Side-chain replacements in a nanobody against ureidoglycolate lyase

The surface this nanobody covers on ureidoglycolate lyase, from Pseudomonadota, is a patch of strands and flanking loops, mixing acidic and small nonpolar side chains with exposed backbone. All structures here are computed, and every effect on binding comes from calculation rather than experiment.

Target sequence: MTTVLATTPASGGTPVLHRLSIQPLTAEAFARFGDVIESAGHAPIQINHGMTERYHALAQVDTGGAEGHALINLFHALPYELPLRLEEMERHPLGSQAFVPLQETPFIVVVAAAGESVQPCDLQAFVTNGRQGVNYHRGIWHHSLIALQASARFIVVDRGGPGHNCDVVAIGDGCGVLLELPDAG

Starting nanobody: QVQLQESGGGLVQPGGSLRLSCAASGFTFLIKAMGWFRQAPGKEREFVAASARKTGITNYADSVKGRFTISTDNAKNTVYLQMNSLNSGDTAVYYCAADLGHYGTSSDLDDYGYWGQGTQVTVSS

Here is the predicted structure of the unmutated complex.
Amino acid sequence: MTTVLATTPASGGTPVLHRLSIQPLTAEAFARFGDVIESAGHAPIQINHGMTERYHALAQVDTGGAEGHALINLFHALPYELPLRLEEMERHPLGSQAFVPLQETPFIVVVAAAGESVQPCDLQAFVTNGRQGVNYHRGIWHHSLIALQASARFIVVDRGGPGHNCDVVAIGDGCGVLLELPDAG
Amino acid sequence: QVQLQESGGGLVQPGGSLRLSCAASGFTFLIKAMGWFRQAPGKEREFVAASARKTGITNYADSVKGRFTISTDNAKNTVYLQMNSLNSGDTAVYYCAADLGHYGTSSDLDDYGYWGQGTQVTVSS
Repeated sequence: MTTVLATTPASGGTPVLHRLSIQPLTAEAFARFGDVIESAGHAPIQINHGMTERYHALAQVDTGGAEGHALINLFHALPYELPLRLEEMERHPLGSQAFVPLQETPFIVVVAAAGESVQPCDLQAFVTNGRQGVNYHRGIWHHSLIALQASARFIVVDRGGPGHNCDVVAIGDGCGVLLELPDAG
Repeated sequence: QVQLQESGGGLVQPGGSLRLSCAASGFTFLIKAMGWFRQAPGKEREFVAASARKTGITNYADSVKGRFTISTDNAKNTVYLQMNSLNSGDTAVYYCAADLGHYGTSSDLDDYGYWGQGTQVTVSS
């Protein structure tokens, strides 16, 4: 949810600084942007003579066409402090991008539906419960990884291959948004 | 969201010098690196040089090291390519490129999201 906060301009009038509130991540709320990767709420398949529970097909890696292939990467992230000013969003037009934490570590996901531009009112922000990953579908606008804890580490699965695969746009006409925790209730 | 305009191309004799400029406009705060590529007739576009905006780190193709120098004027959102000791192999259309996606000074043209229209450099006696 995005709210509006005015700031003082250098000249001309009062610019508007939009506020973006963070909600808990759920598969239902995230469905139009991607997949939530978690075992909670899913029935596993018993395999290996009962020794292993498989949580099948929580996400599908999209590598586009025949010239794309999946990459497995490690990200070691430094934490952010809130409130955080966000100025840009990125997307991967040629494939999906999944982030899976290697330890219990909450992180923030900021997304907007596919399109040519991103306005502040298009944004939604979620915080994971620390045991959830996400898979951004192809072309979904998202902010780069926003980790909240020191030593946060992730497996990141995305597409390799020819072609330009990282578009970046300013939020609004450069006005950005202020990402903040919701009011304490 | 970003536009790039090259200038400074022309005709030069072997051994001569030429300086290219590329001015960026639009949402220039998105730019993480700027660079130069070139394309000779019948050949693929190839990397020449790049400079990271915040760090000033540079990368050069082996064929131009020691002869070409990339530099920036961040106040003008402009990158320059000083080309010295030019030879016939340097004849090409030179394109300015901008990387907004945090790739640094990549030599891979696929990492650059925005491109200028190009400026012709011709080295002939």

Numbering runs sequentially along each chain, not by an antibody scheme. On the target, the patch comprises strand residues E88 and D167 to A170, with loop residues E87, P162 to C166, D173 and G174. Every replacement is made in the binder, and each trial is compared with the parent, the leading design at that point.

Trial 1. Binder G113, in CDR3, only grazes target H164. What follows from G to D at position 113?

Prediction: The replacement is strongly deleterious, and the parent stays. The variant cannot be placed reliably on the target, so its contacts are unknown. A negative charge near target D167 may be unwelcome.

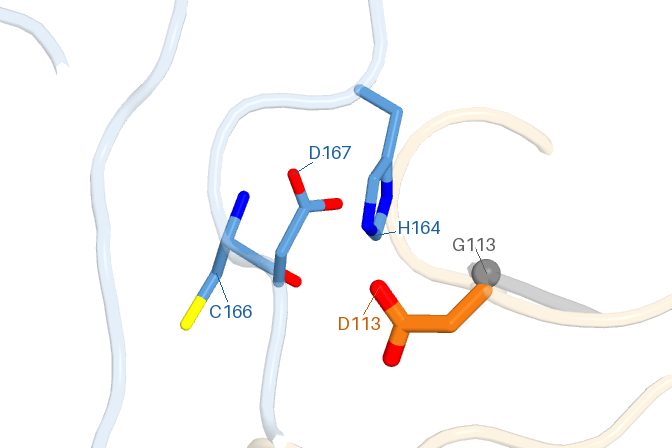
G to D at position 113, overlaid on the parent's pose near target H164, C166 and D167, with the old side chain gray, the new one orange and target residues blue. Throughout, dashed lines are the polar contacts of just the one model drawn; some don't hold up in repeat predictions, and the text doesn't count them.

Trial 2. In CDR1, F27 rests against target A170 and D173, while Y103 in CDR3 meets target C166. How do F to H at position 27 and Y to F at position 103 fare together?

Prediction: The pair is beneficial and is carried forward. Both new rings keep the old partners. Histidine can donate a hydrogen bond, which may suit the nearby aspartate, but neither replacement can be credited alone.

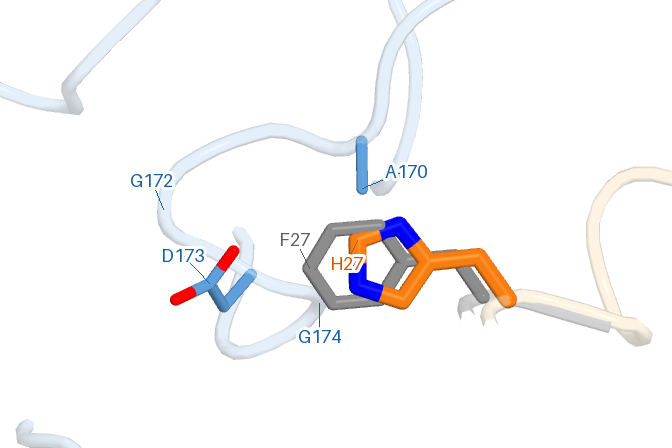
F to H at position 27, with target A170, D173 and G174.

Trial 3. Binder G101 brushes target C166 and V168. Binder D110 lies against target G163 and hydrogen-bonds to its backbone, while its own backbone bonds to target H164. What about G to Y at position 101 with D to E at position 110?

Prediction: This combination is highly deleterious and is dropped. No dependable binding arrangement emerges. Tyrosine may crowd the interface, or the longer glutamate may overshoot its backbone partner.

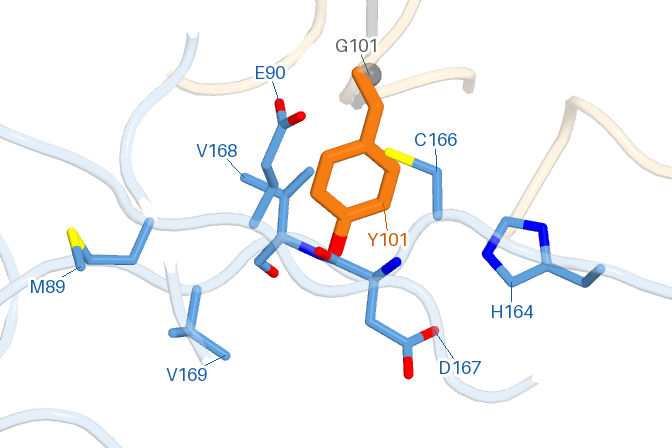
G to Y at position 101, overlaid on the parent's pose near target C166, D167 and V168.

Trial 4. L100, in CDR3, makes a nonpolar contact with target V168. What does L to F at position 100 do?

Prediction: The effect is deleterious, so leucine remains. Phenylalanine still reaches V168, but the binder shifts, and its Q1 gains a hydrogen bond to the backbone of target A170. The larger, rigid ring probably fits only by disturbing the rest of the interface.

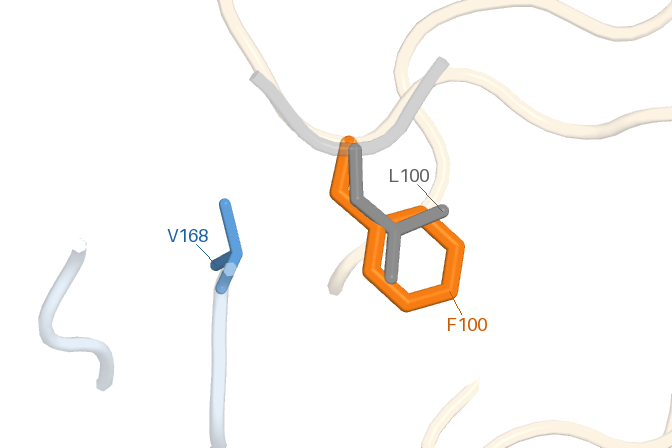
L to F at position 100, with target V168.

Trial 5. Binder G113 still has only its faint contact with target H164. How does G to N at position 113 compare?

Prediction: Asparagine is beneficial and enters the parent. It forms a hydrogen bond to the backbone of target C166. Its amide is close to aspartate in size but is uncharged and can donate hydrogen bonds, which plausibly explains their opposite outcomes.

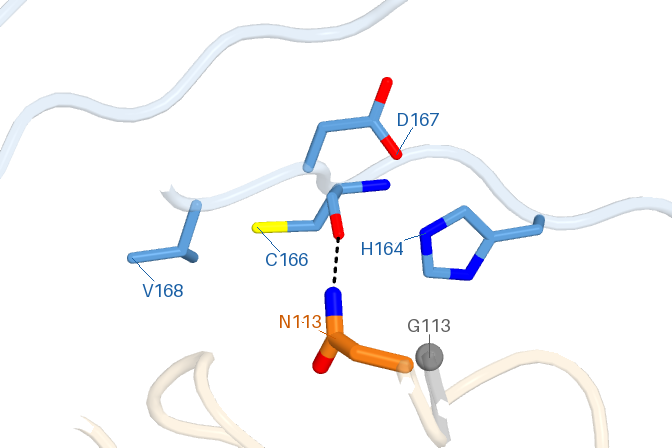
G to N at position 113, with target H164, C166 and D167.

Trial 6. In this parent, H27 touches target A170, F29 touches target A170 and G174, and N113 bonds to the target's C166 backbone. What comes of H to F at position 27, F to S at position 29 and N to G at position 113?

Prediction: Together they are strongly deleterious, and none is kept. F27 meets target A170, D173 and G174, but S29 has no lasting contact and G113 merely skims target H164. Binder Q1 and Y114 gain hydrogen bonds to target backbone, which apparently cannot offset losing the ring at 29 and the amide at 113.

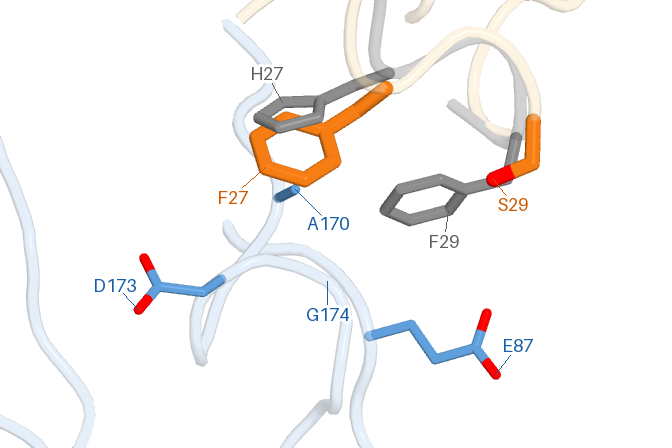
H to F at position 27 and F to S at position 29, with target E87, A170, D173 and G174.

Trial 7. Y114, in CDR3, has no persistent partner on the target. What is expected from Y to N at position 114?

Prediction: A beneficial result makes this the new parent. N114 also lacks a persistent partner, so its contacts do not explain the gain.

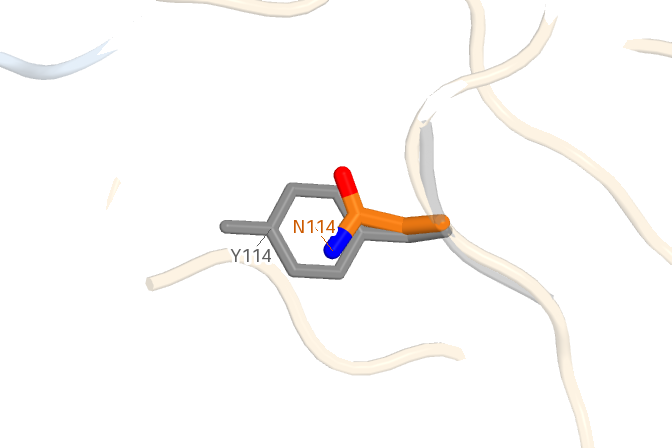
Y to N at position 114, with no target residue close enough to draw.

Trial 8. Binder L30 nestles against target E88, V169 and A170. D110 holds the target's G163 and H164, and N113 its H164 and C166. Suppose we make L to H at position 30, D to V at position 110 and N to T at position 113?

Prediction: The set is severely deleterious and is discarded. The model finds no trustworthy placement. A nonpolar contact and two hydrogen-bonding side chains change at once, so the cause cannot be singled out.

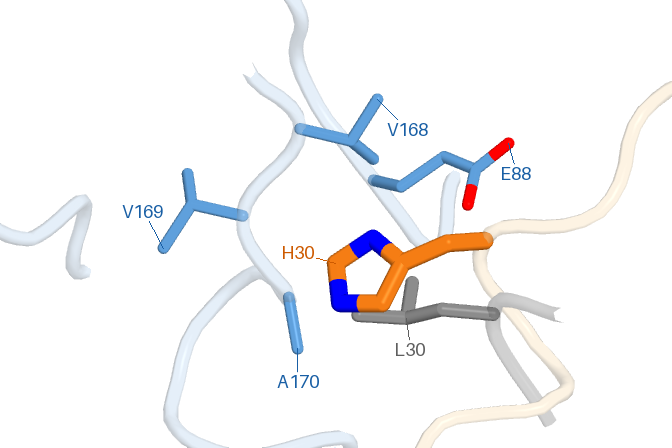
L to H at position 30, with target E88, V169 and A170.

Trial 9. I57, in CDR2, makes no sustained contact with the target. Does I to A at position 57 matter?

Prediction: It is neutral, and the parent keeps isoleucine. Alanine makes no sustained contact either, suggesting that bulk here contributes little.

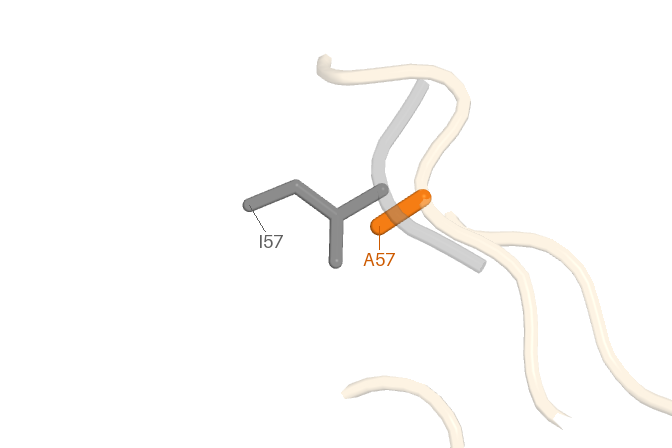
I to A at position 57, with no target residue within drawing range.

Trial 10. The ring of binder F29 lies across target E87, A170 and G174. What happens with F to L at position 29?

Prediction: Though chemically conservative, the replacement is strongly deleterious and is rejected. Leucine keeps none of these contacts steadily, and binder H27 loses a hydrogen bond to target D173. A broad, flat ring seems necessary to cover this patch, and may also hold CDR1 in position.

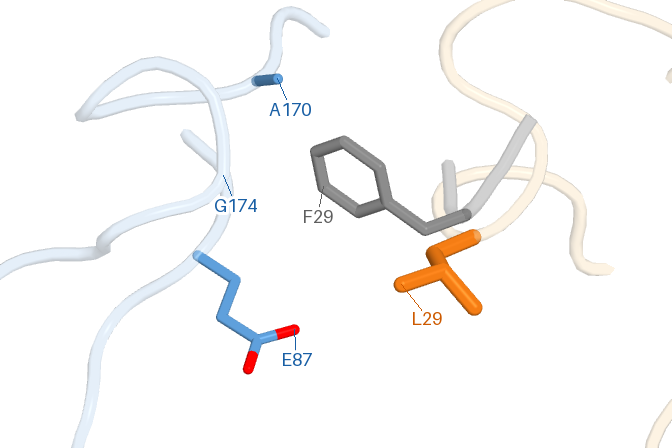
F to L at position 29, with target E87, A170 and G174.

Trial 11. Binder N113 leans on target H164 and bonds to the backbone of target C166. Where does N to Y at position 113 lead?

Prediction: The outcome is highly deleterious, so asparagine stays. The variant's position on the target is uncertain. Tyrosine can form hydrogen bonds too, but its hydroxyl sits beyond a ring that is probably too large for this spot.

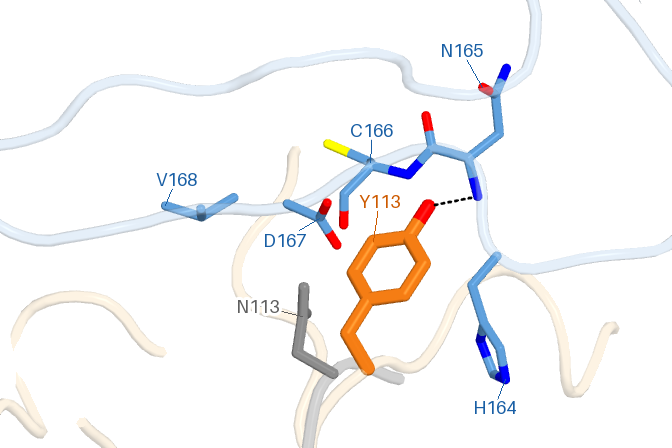
N to Y at position 113, with target H164, N165, C166 and D167.

Trial 12. S107, in CDR3, does not consistently touch the target. What is the effect of S to A at position 107?

Prediction: Neutral, leaving the parent unchanged. Alanine finds no regular partner either, and the serine hydroxyl appears dispensable.

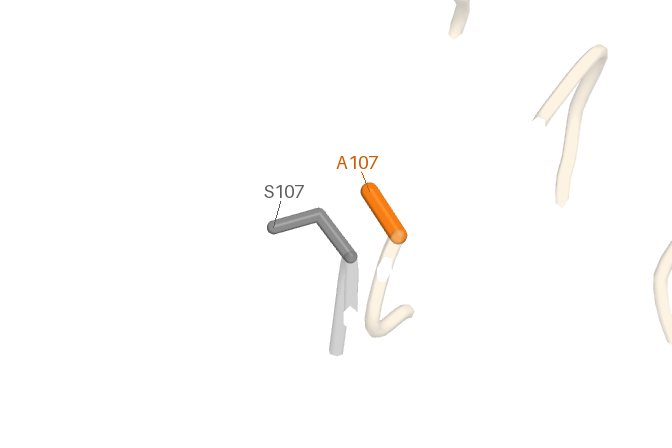
S to A at position 107, with no target residue near enough to show.

Trial 13. Binder K32 forms a salt bridge with target E88, binder H102 hydrogen-bonds to the same glutamate, and D110 engages target G163 and H164. How about K to V at position 32, H to Q at position 102 and D to S at position 110?

Prediction: These are strongly deleterious as a group and are not retained. V32 loses touch with the target, and Q102 only grazes target E90. S110 still meets G163 and keeps the main-chain bond to H164, but lacks the hydrogen bond to G163. The three lost polar interactions probably share responsibility.

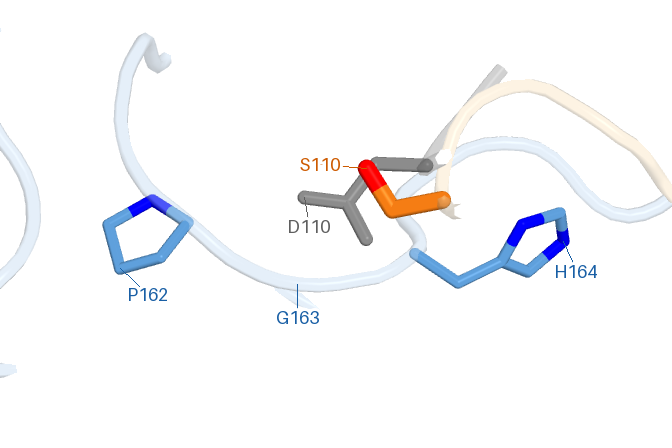
D to S at position 110, with target P162, G163 and H164.

Trial 14. Binder L30 contacts target E88, V169 and A170, L100 contacts target V168, and N113 contacts target H164 and C166. What results from L to V at position 30, L to F at position 100 and N to L at position 113?

Prediction: The combination proves severely deleterious, and the parent stands. No reliable complex is modelled. F100 is already unfavorable alone in trial 4, while valine shortens the reach at 30 and leucine removes the amide at 113, so all three may contribute.

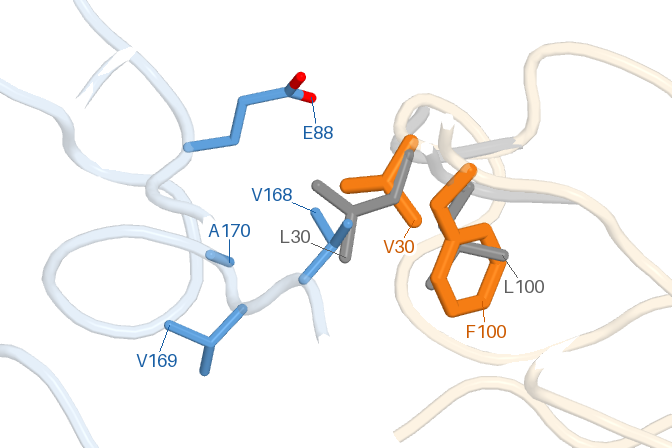
L to V at position 30 and L to F at position 100, overlaid on the parent's pose near target E88, V168, V169 and A170.

Trial 15. Binder L30 sits on target E88, V169 and A170, K32 pairs with target E88, and F103 touches target C166. How do L to M at position 30, K to N at position 32 and F to L at position 103 fare?

Prediction: A large deleterious effect rules them out. Methionine keeps leucine's partners and adds target V168, but N32 and L103 make no stable contact. As in trial 13, the missing salt bridge is a likely contributor, though it is never removed alone.

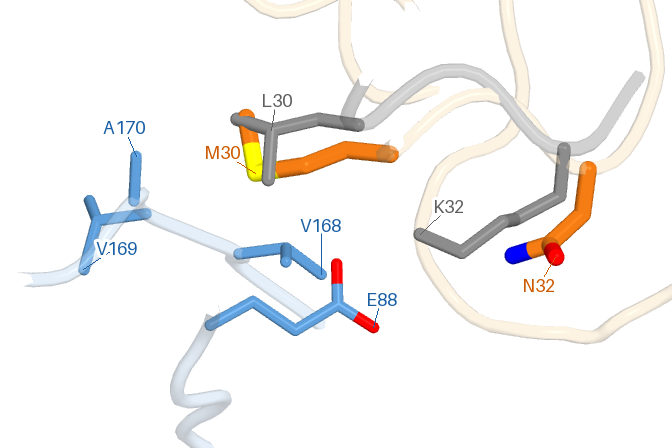
L to M at position 30 and K to N at position 32, with target E88, V168, V169 and A170.

Trial 16. D99, in CDR3, has no regular contact with the target. What does D to N at position 99 bring?

Prediction: Removing the charge is neutral, and the parent is retained. N99 likewise stays out of steady contact, so this charge seems to matter little.

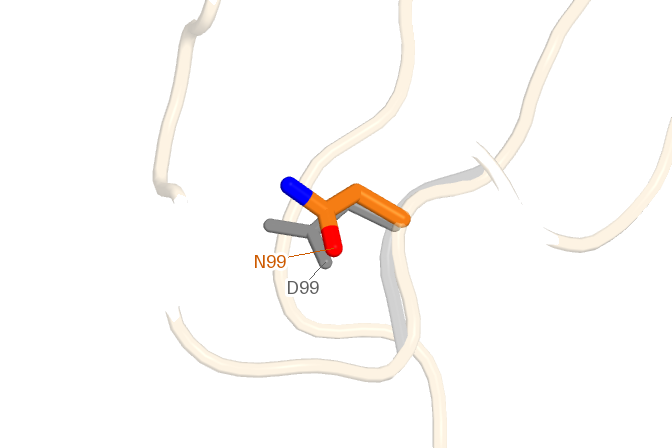
D to N at position 99, with no target residue close enough to appear.

Trial 17. Binder I57 and D99 lack lasting target contacts, while F103 touches target C166. What follows from I to A at position 57, D to N at position 99 and F to Y at position 103?

Prediction: The three are jointly beneficial and are carried forward. None of the new residues holds a steady contact, leaving the gain unexplained. The first two are neutral singly, which hints at tyrosine, but a combined effect is also possible.

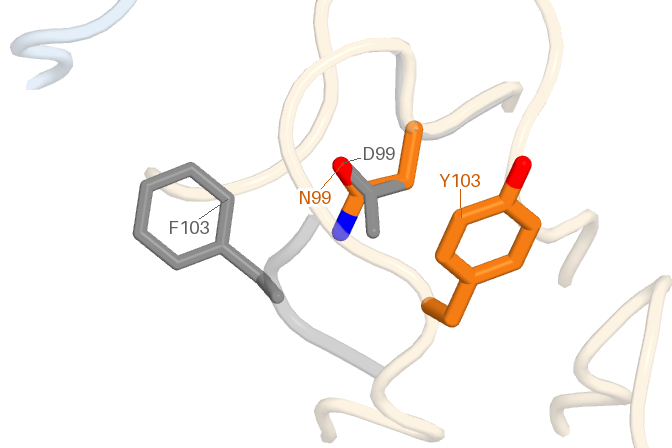
F to Y at position 103 and D to N at position 99, with the parent overlaid on the new pose and no target residue close enough to draw.

The design from trial 17 is the best overall, with a confidently modelled interface and a large predicted improvement over the start. It carries H27, A57, N99, N113 and N114, and position 103 is tyrosine again.

Final nanobody: QVQLQESGGGLVQPGGSLRLSCAASGHTFLIKAMGWFRQAPGKEREFVAASARKTGATNYADSVKGRFTISTDNAKNTVYLQMNSLNSGDTAVYYCAANLGHYGTSSDLDDYNNWGQGTQVTVSS

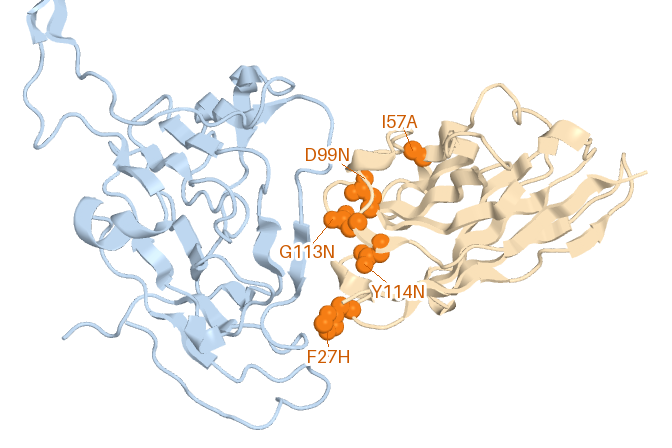
The whole final complex, with the target pale blue, the binder pale orange and side chains that differ from the start as orange spheres.

What does this target want from a binder? In CDR1, the predictions favor an aromatic ring at 29 over target E87, A170 and G174, and leucine at 30 against target E88, V169 and A170. They also favor histidine at 27 bonding to target D173, and lysine at 32 pairing with target E88. In CDR3, they favor leucine at 100 on target V168, aspartate at 110 bonding to the target's G163 backbone, and a small, uncharged amide at 113 bonding to target H164 and the C166 backbone. Support is firmest at 29, 100 and 113, where single replacements are tested; the other contact positions change only in groups.

The predictions argue against shrinking the ring at 29, enlarging 100 to phenylalanine, and placing an acid or a bulky ring at 113. They also discourage combinations that give up the polar links to target E88 and G163.